# Designing an antibody Fv against a RelE/ParE family toxin

The target is a type II toxin-antitoxin system RelE/ParE family toxin from Enterobacterales.

Target sequence: MACYKLTEDAREDLREIKGFSLKQFGGLVARDYLAGMRVTLQHLAEMPHMGTDEAEDLLPGVWSFPYMSHAIYYRVVTEGITVIGIIHQSRLPRRLLNRER

Starting Fv, with heavy and light chains each numbered sequentially: VH: EVQLQESGPSLVKPSQTLSLTCSVTGDSITDDLWSWIRKFPGNKLEYMGYINGNGNTDYHPSLKSRISITRDTSKNQYYLQLNSVTTEDTATYYCARGLQDYWGQGTSVTVSS VL: DIVLTQSPATLSVTPGDSVSLSCRASQSVFDDLHWYQQKSHESPRLLIKYADELVSGIPSRFSGSGSGTDFTLSINSVETEDFGMYFCQQDEDYISTFGGGTKLEIK

Predicted structure:
């Protein structure tokens, strides 16, 4: 069955998103934002190529997909995807380069 | 270091309002999320609600009709008000920071005639 | 309402034993599951956050594992100061809930 996994850095990205949403908008908004994010991650695991191939512009083997104010960055694997980052769209995805070590 | 300290009455009569204060040092209550949690006799914990740095609140659904969490940023304090208490509200009340990291010492409140 | 069920309710052990405490959630809480210790007359102390992250200052004999609905707190070689109550907490929902607790007591 197709599934998604998060790297440790992607887990930290989600925690930061939840924390910001709680502090800025409150618990209901944060919960709904994170729930939609997780649904989107599962859809990507089931159909990994519905995103954008970032091989030429960022890193080989990396795909991206927008969700609300963020972009999801992931690699396609045999049984789904591995999420390597979830970056606010106002920020440069260069933050991912330090994670590939 | 961050410290939280609860204060208020230890005895409240039924139908009255329980009012507690959490005094915070070492951090600003305009940052992070600030909670009230209580522990009943029998070691059951209940998350009552929070106030965040912007003053937004969310409450446990069973308490929503009679709870209020407020703050005074100039005193770096936040407050619990629980109306129409019954003996079922007898508990140790804690204030806590964020999601998990700092708790006050707790204050024991008995609701009795 | 997310219900957390902790088992066993009581665990009697001799210092030096290794133990595992269980927490099961009624629905997925992903990794938003945290573990606390509470000794008599003390406030709860956070031991493990996000299922498996040991909090700074907590002895390395404590560890956590699990995700989704099934979580475990492990204590390798229990020491006399470890006896007390242990609670799990989820905060996947904005109003969190706690498990009923496991009492770790000396045999």
């Amino acid at each position: 069955m197709a599934c998604y996994k998060l790297t440790e850095d992607a887990r930290e990205d989600l925690r930061e998103i939840k924390g910001f949403s709680l502090k800025q908008f409150g618990g209901l908004v944060a919960r709904d934002y994170l729930a939609g994010m997780r649904v989107t991650l599962q859809h990507l695991a089931e159909m990994p190529h519905m995103g954008t191939d970032e091989a030429e512009d960022l890193l080989p083997g990396v795909w991206s997909f927008p969700y609300m104010s963020h972009a999801i960055y992931y690699r396609v694997v045999t049984e789904g995807i591995t999420v390597i980052g979830i970056i606010h769209q106002s920020r440069l995805p260069r933050r991912l380069l330090n994670r590939e070590r | 270091e961050v410290q939280l300290q609860e204060s208020g009455p230890s005895l409240v009569k039924p139908s009255q309002t329980l009012s507690l204060t959490c005094s915070v040092t070492g951090d600003s209550i305009t940052d992070d999320l600030w909670s009230w949690i209580r522990k009943f006799p029998g070691n059951k914990l209940e998350y009552m609600g929070y106030i965040n740095g912007n003053g937004n609140t969310d409450y446990h659904p069973s308490l929503k009709s009679r709870i209020s969490i407020t703050r005074d940023t100039s005193k770096n304090q936040y407050y619990l008000q629980l109306n129409s208490v019954t003996t079922e509200d007898t508990a140790t009340y804690y204030c806590a920071r964020g999601l998990q990291d700092y708790w006050g010492q707790g204050t024991s409140v008995t609701v009795s005639s | 309402d997310i219900v957390l069920t902790q088992s066993p309710a009581t665990l009697s052990v001799t210092p030096g034993d290794s133990v595992s405490l269980s927490c099961r959630a009624s629905q997925s809480v992903f990794d938003d599951l945290h573990w606390y210790q509470q000794k008599s007359h003390e406030s709860p102390r956070l031991l493990i956050k996000y299922a498996d992250e040991l909090v700074s200052g907590i002895p390395s004999r404590f560890s956590g594992s699990g995700s989704g609905t099934d979580f475990t707190l492990s204590i390798n070689s229990v020491e006399t100061e470890d006896f007390g109550m242990y609670f799990c907490q989820q905060d996947e929902d904005y109003i969190s809930t706690f498990g009923g607790g496991t009492k770790l007591e000396i045999k």

All structures and binding outcomes here are computed predictions, not laboratory measurements.

## Trial 1: light Y50K

Carrying light Y50K, the binder is predicted to attach to the target far less firmly. In the starting design, this CDR-L2 tyrosine lies against target R15. The lysine variant cannot be placed reliably, so it has no contacts to interpret. Repulsion between lysine and the target's arginines is a plausible cause. The starting design remains the running best.

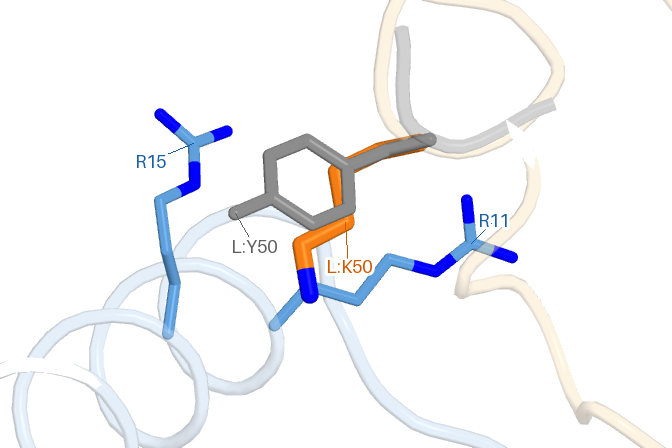
Light Y50K beside target R11 and R15, with the old side chain gray, the new one orange and target residues blue. Throughout, dashed lines are the polar contacts of just the one model drawn; the discussion ignores those that don't recur across predictions.

## Trial 2: light Y94F

The light Y94F variant is predicted to bind about as strongly as the running best and is not kept. In CDR-L3, tyrosine rests on target G27, L28 and R31, whereas phenylalanine rests on target L22 and G27. The hydroxyl seems dispensable when a ring remains to cover this surface.

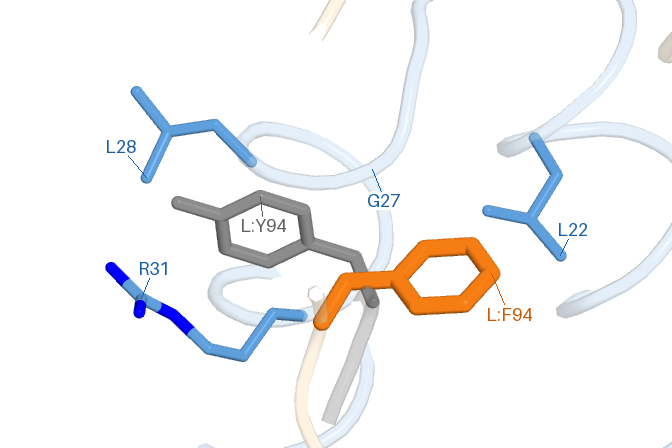
Light Y94F with target L22, G27, L28 and R31.

## Trial 3: light D52E

With light D52E, modelled binding holds about steady. The CDR-L2 aspartate forms a salt bridge with target R11, while the longer glutamate finds no lasting partner. This bridge appears to add little, perhaps because light D31 also pairs with that arginine. Aspartate stays.

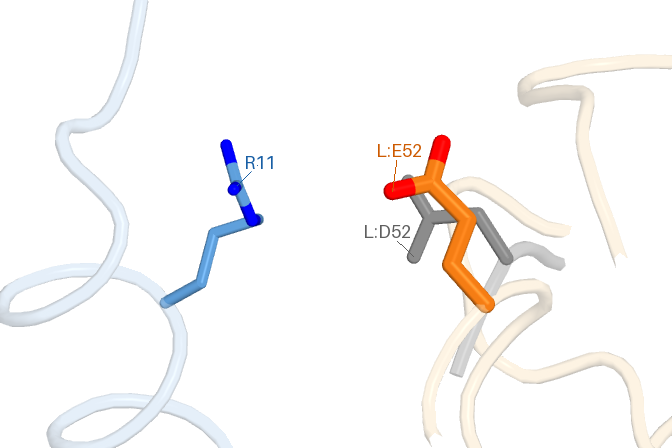
Light D52E near target R11.

## Trial 4: light Y50E

Carrying light Y50E, the binder is expected to attach less firmly, so tyrosine stays. Glutamate preserves the packing against target R15, adds a salt bridge to it, and makes a backbone hydrogen bond to target R11. These attractive contacts do not explain the loss. One inference is that a broad aromatic face suits this spot better than another acid among light D31, D52 and E53.

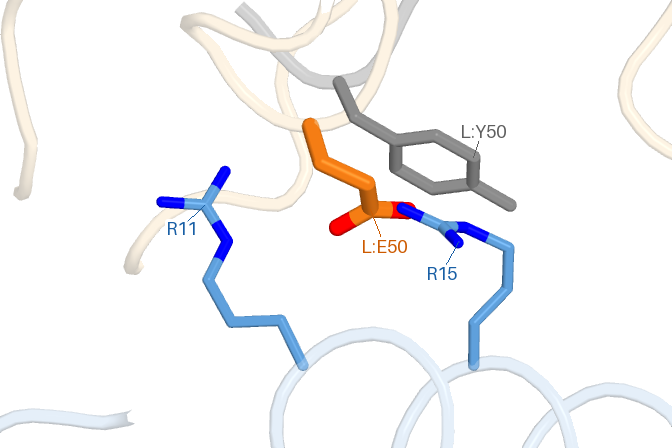
Light Y50E beside target R11 and R15.

## Trial 5: heavy G98Y

The heavy G98Y variant is predicted to bind more strongly than the running best and takes its place. Glycine in CDR-H3 has no stable contact, but tyrosine reaches the hydrophobic side chain of target L22.

Elsewhere, salt bridges form between heavy D32 and target K23 and between light E92 and target R38. Heavy N56 gains a hydrogen bond to the backbone of target F25, and light E53 no longer sits near the like-charged target E8. The gain may come from the new packing, this wider adjustment, or both.

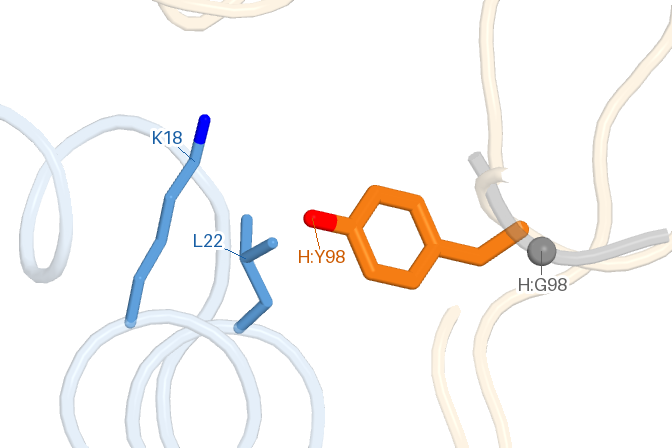
Heavy G98Y with target K18 and L22.

## Trial 6: heavy Y98L

With heavy Y98L, computed binding stays roughly level. Leucine loses the tyrosine's steady contact with target L22, and light E53 again approaches target E8. The contacts do not explain why this costs so little. Perhaps part of the earlier gain comes from replacing a flexible glycine, which either residue does. Heavy Y98 is retained.

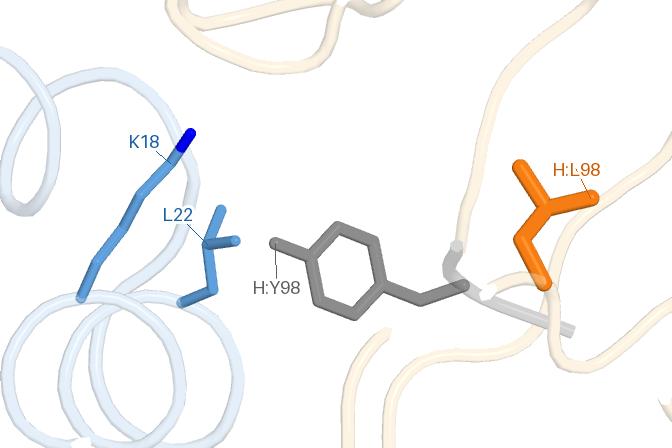
Heavy Y98L with target K18 and L22.

## Trial 7: light F30H

Carrying light F30H, the binder is predicted to attach about as firmly. In CDR-L1, histidine lies against target R38 just as phenylalanine does, suggesting that either flat ring serves. The links from heavy N56 to target F25 and from light E92 to target R38 disappear without evident cost. The replacement is not kept.

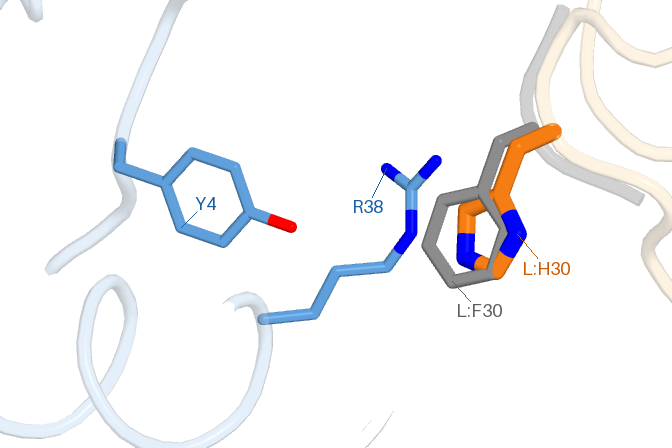
Light F30H near target Y4 and R38.

## Trial 8: heavy D32Y

The heavy D32Y variant is predicted to bind less strongly than the running best and is set aside. Aspartate in CDR-H1 forms a salt bridge with target K23, which tyrosine only grazes. The heavy N56 bond to target F25 also goes, but trial 7 tolerates that loss, so the missing charge pair is the likelier cause.

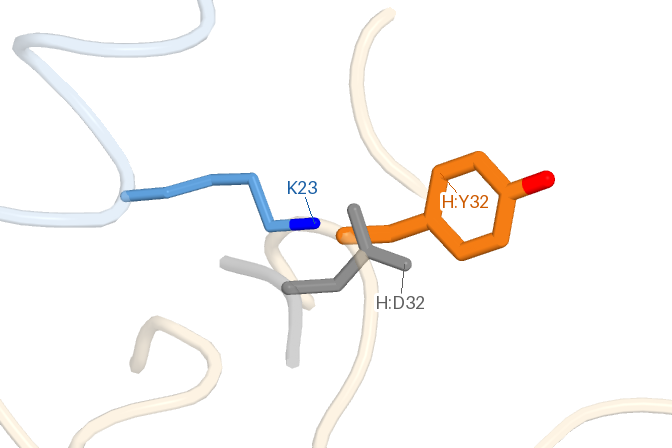
Heavy D32Y beside target K23.

## Trial 9: light Y50P

With light Y50P, modelled binding drops, and tyrosine stays. Proline still touches target R15 but lacks the backbone hydrogen bond to target R11 that tyrosine makes in the running best. Light D31 loses its salt bridge to target R15, while light D32 gains one to target R38. Proline has no aromatic face and restricts the backbone, and either feature could spoil the fit.

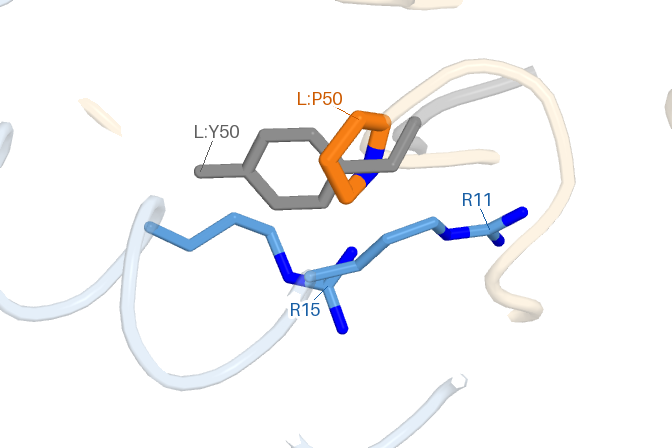
Light Y50P beside target R11 and R15.

## Trial 10: heavy L33A

Carrying heavy L33A, the binder is expected to attach with about equal firmness. The CDR-H1 leucine presses against target L22, whereas alanine only brushes target L22 and K23. Meanwhile, heavy D32 settles against target K23, and heavy G53 forms a backbone-to-backbone hydrogen bond with that lysine. These gains may offset the lost hydrophobic contact. Leucine is retained.

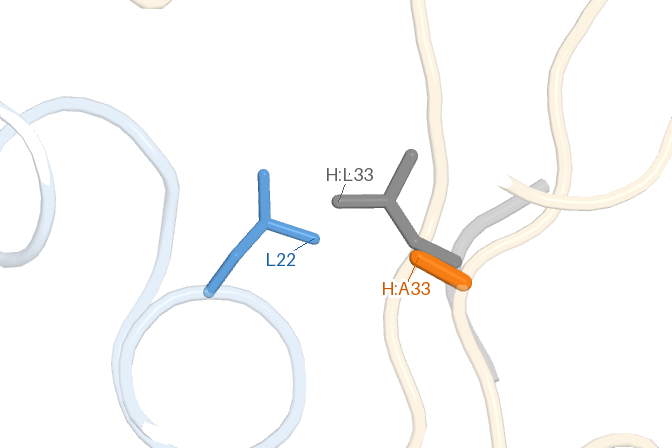
Heavy L33A near target L22.

## Trial 11: light F30Y

The light F30Y variant is predicted to bind about as strongly as the running best and is not adopted. Tyrosine keeps the phenylalanine's packing against target R38, while light E53 comes near the like-charged target E12. With phenylalanine, histidine and tyrosine all comparable, the ring's polarity seems to matter little here.

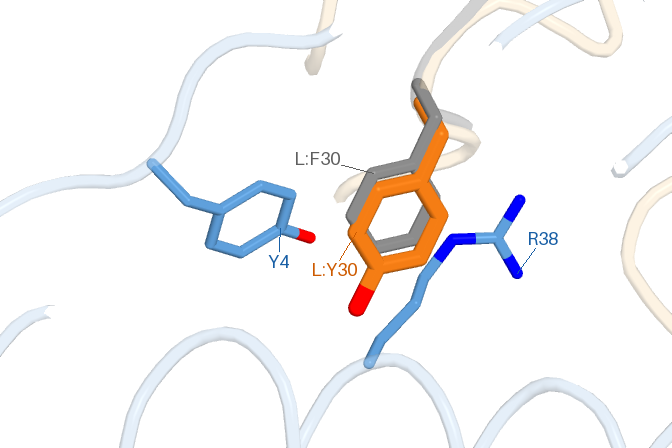
Light F30Y near target Y4 and R38.

## Trial 12: heavy D58S

With heavy D58S, computed binding is essentially unchanged. The CDR-H2 aspartate hydrogen bonds to the backbone of target G27, which the shorter serine scarcely reaches. Light E53 also moves near target E12. The hydrogen bond appears dispensable, but removing it brings no benefit, so aspartate stays.

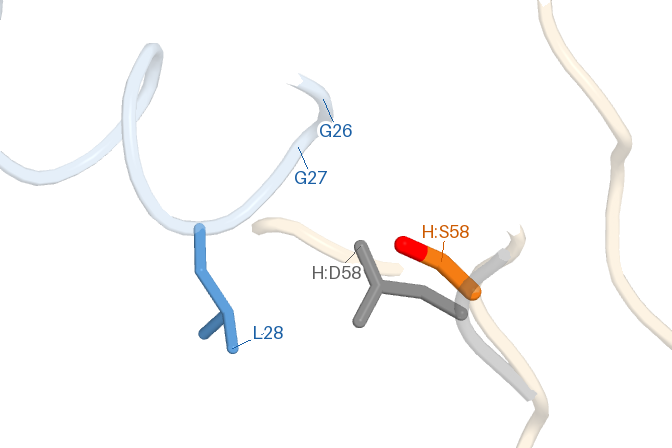
Heavy D58S with target G26, G27 and L28.

## Trial 13: heavy N52Y

Carrying heavy N52Y, the binder is predicted to attach less firmly. This CDR-H2 asparagine hydrogen bonds to the backbone of target L22 and lies against target K23, near the end of a helix. Tyrosine instead rests on the target's loop residue G26 and bonds to the backbone of target G27.

Heavy Y50, N54 and N56 lose their hydrogen bonds to the backbone of target G27, Q24 and F25, respectively, although heavy Y98 gains one to target K18. The bulky ring probably disrupts a close fit that the small amide allows. Asparagine stays.

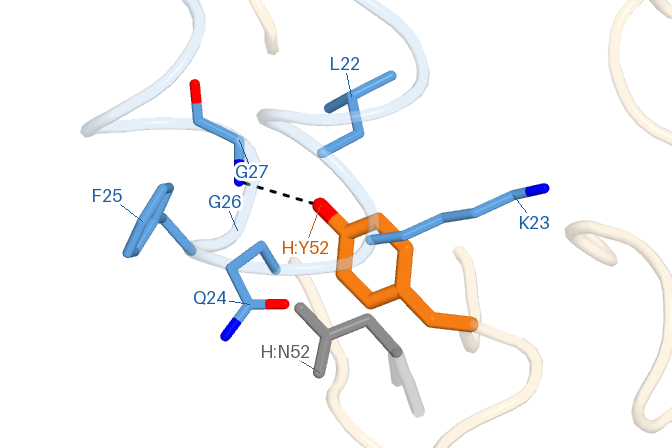
Heavy N52Y along target L22, K23, Q24, F25, G26 and G27.

## Trial 14: heavy G53A

The heavy G53A variant is predicted to bind more strongly than the running best, and the replacement is carried forward with heavy G98Y. Glycine in CDR-H2 hardly meets target K23, whereas alanine makes a backbone-to-backbone hydrogen bond with it. Heavy D32 also closes against that lysine. A methyl group cannot make this bond itself, and glycine forms it in trial 10, so alanine may help by steadying a suitable loop shape.

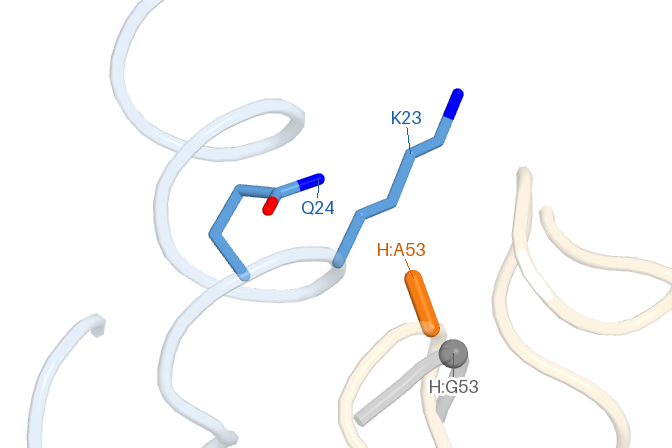
Heavy G53A beside target K23 and Q24.

## Trial 15: light Y94K

With light Y94K, modelled binding falls, and the replacement is dropped. The tyrosine's packing against target G27 and L28 gives way to a backbone hydrogen bond to target R31, and heavy D58 loses its bond to target G27. Since phenylalanine is tolerated here, the likely costs are losing the ring and bringing a positive charge toward an arginine.

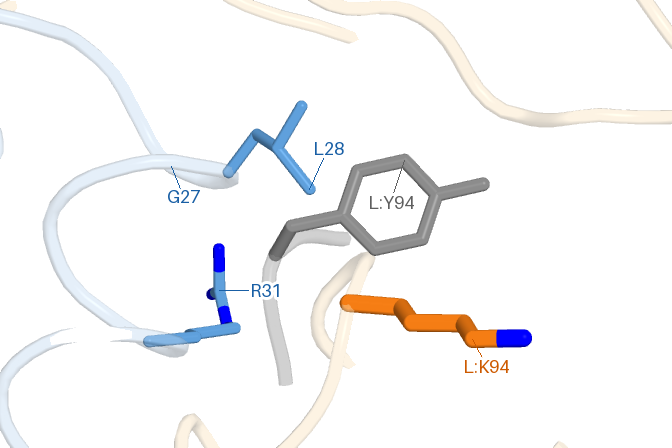
Light Y94K with target G27, L28 and R31.

## Trial 16: light Y50K

Carrying light Y50K, now on top of heavy G53A + heavy G98Y, the binder is expected to attach less firmly. Lysine touches target R15, as tyrosine does, and makes a backbone hydrogen bond to target R11, but its charge lies near target K18. Heavy D58 also loses its bond to target G27. Repulsion may contribute, yet glutamate and proline lose ground too, which points to the missing tyrosine as the shared cause. The running best is unchanged.

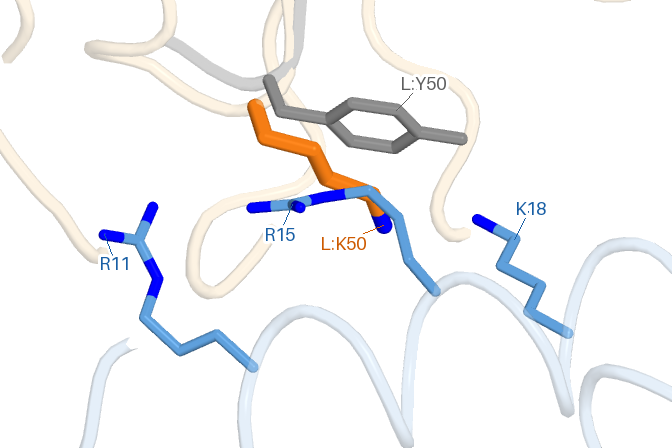
Light Y50K beside target R11, R15 and K18.

## The resulting design

The overall best is heavy G53A + heavy G98Y. It is predicted to bind more strongly than the starting design, with moderate confidence in the modelled interface.

Final sequence: VH: EVQLQESGPSLVKPSQTLSLTCSVTGDSITDDLWSWIRKFPGNKLEYMGYINANGNTDYHPSLKSRISITRDTSKNQYYLQLNSVTTEDTATYYCARYLQDYWGQGTSVTVSS VL: DIVLTQSPATLSVTPGDSVSLSCRASQSVFDDLHWYQQKSHESPRLLIKYADELVSGIPSRFSGSGSGTDFTLSINSVETEDFGMYFCQQDEDYISTFGGGTKLEIK

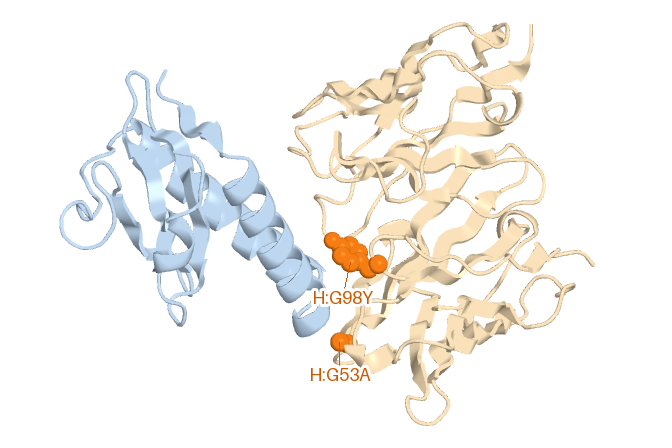
The whole final complex, with the target pale blue, the binder pale orange, and the side chains of heavy A53 and Y98 as orange spheres.

## What this target wants from a binder

The predictions favor an acidic, aromatic surface facing the target's positively charged helices. Light D31, D52 and E53 serve target R11 and R15, light D32 and D91 meet target K18, and light E92 and D93 pair with target R38 and R31, respectively. Most of these acids are untested individually. The best-supported charge pair is heavy D32 with target K23, while the light D52 bridge seems optional.

For packing, they favor tyrosine at light position 50, against target R15, and tyrosine or phenylalanine at light position 94, near target G27. Light position 30 accepts every ring tried against target R38. Around target L22 through G27, they favor small polar side chains that bond to the backbone, especially heavy N52, together with alanine at heavy position 53 and tyrosine or leucine in place of glycine at heavy position 98. Heavy L33 and D58 each tolerate a smaller residue.

The predictions disfavor lysine at light positions 50 and 94, a bulky ring at heavy position 52, and trading the acid at heavy position 32 for tyrosine. They also disfavor giving up the light Y50 ring for proline or glutamate, even when the exchange creates a salt bridge.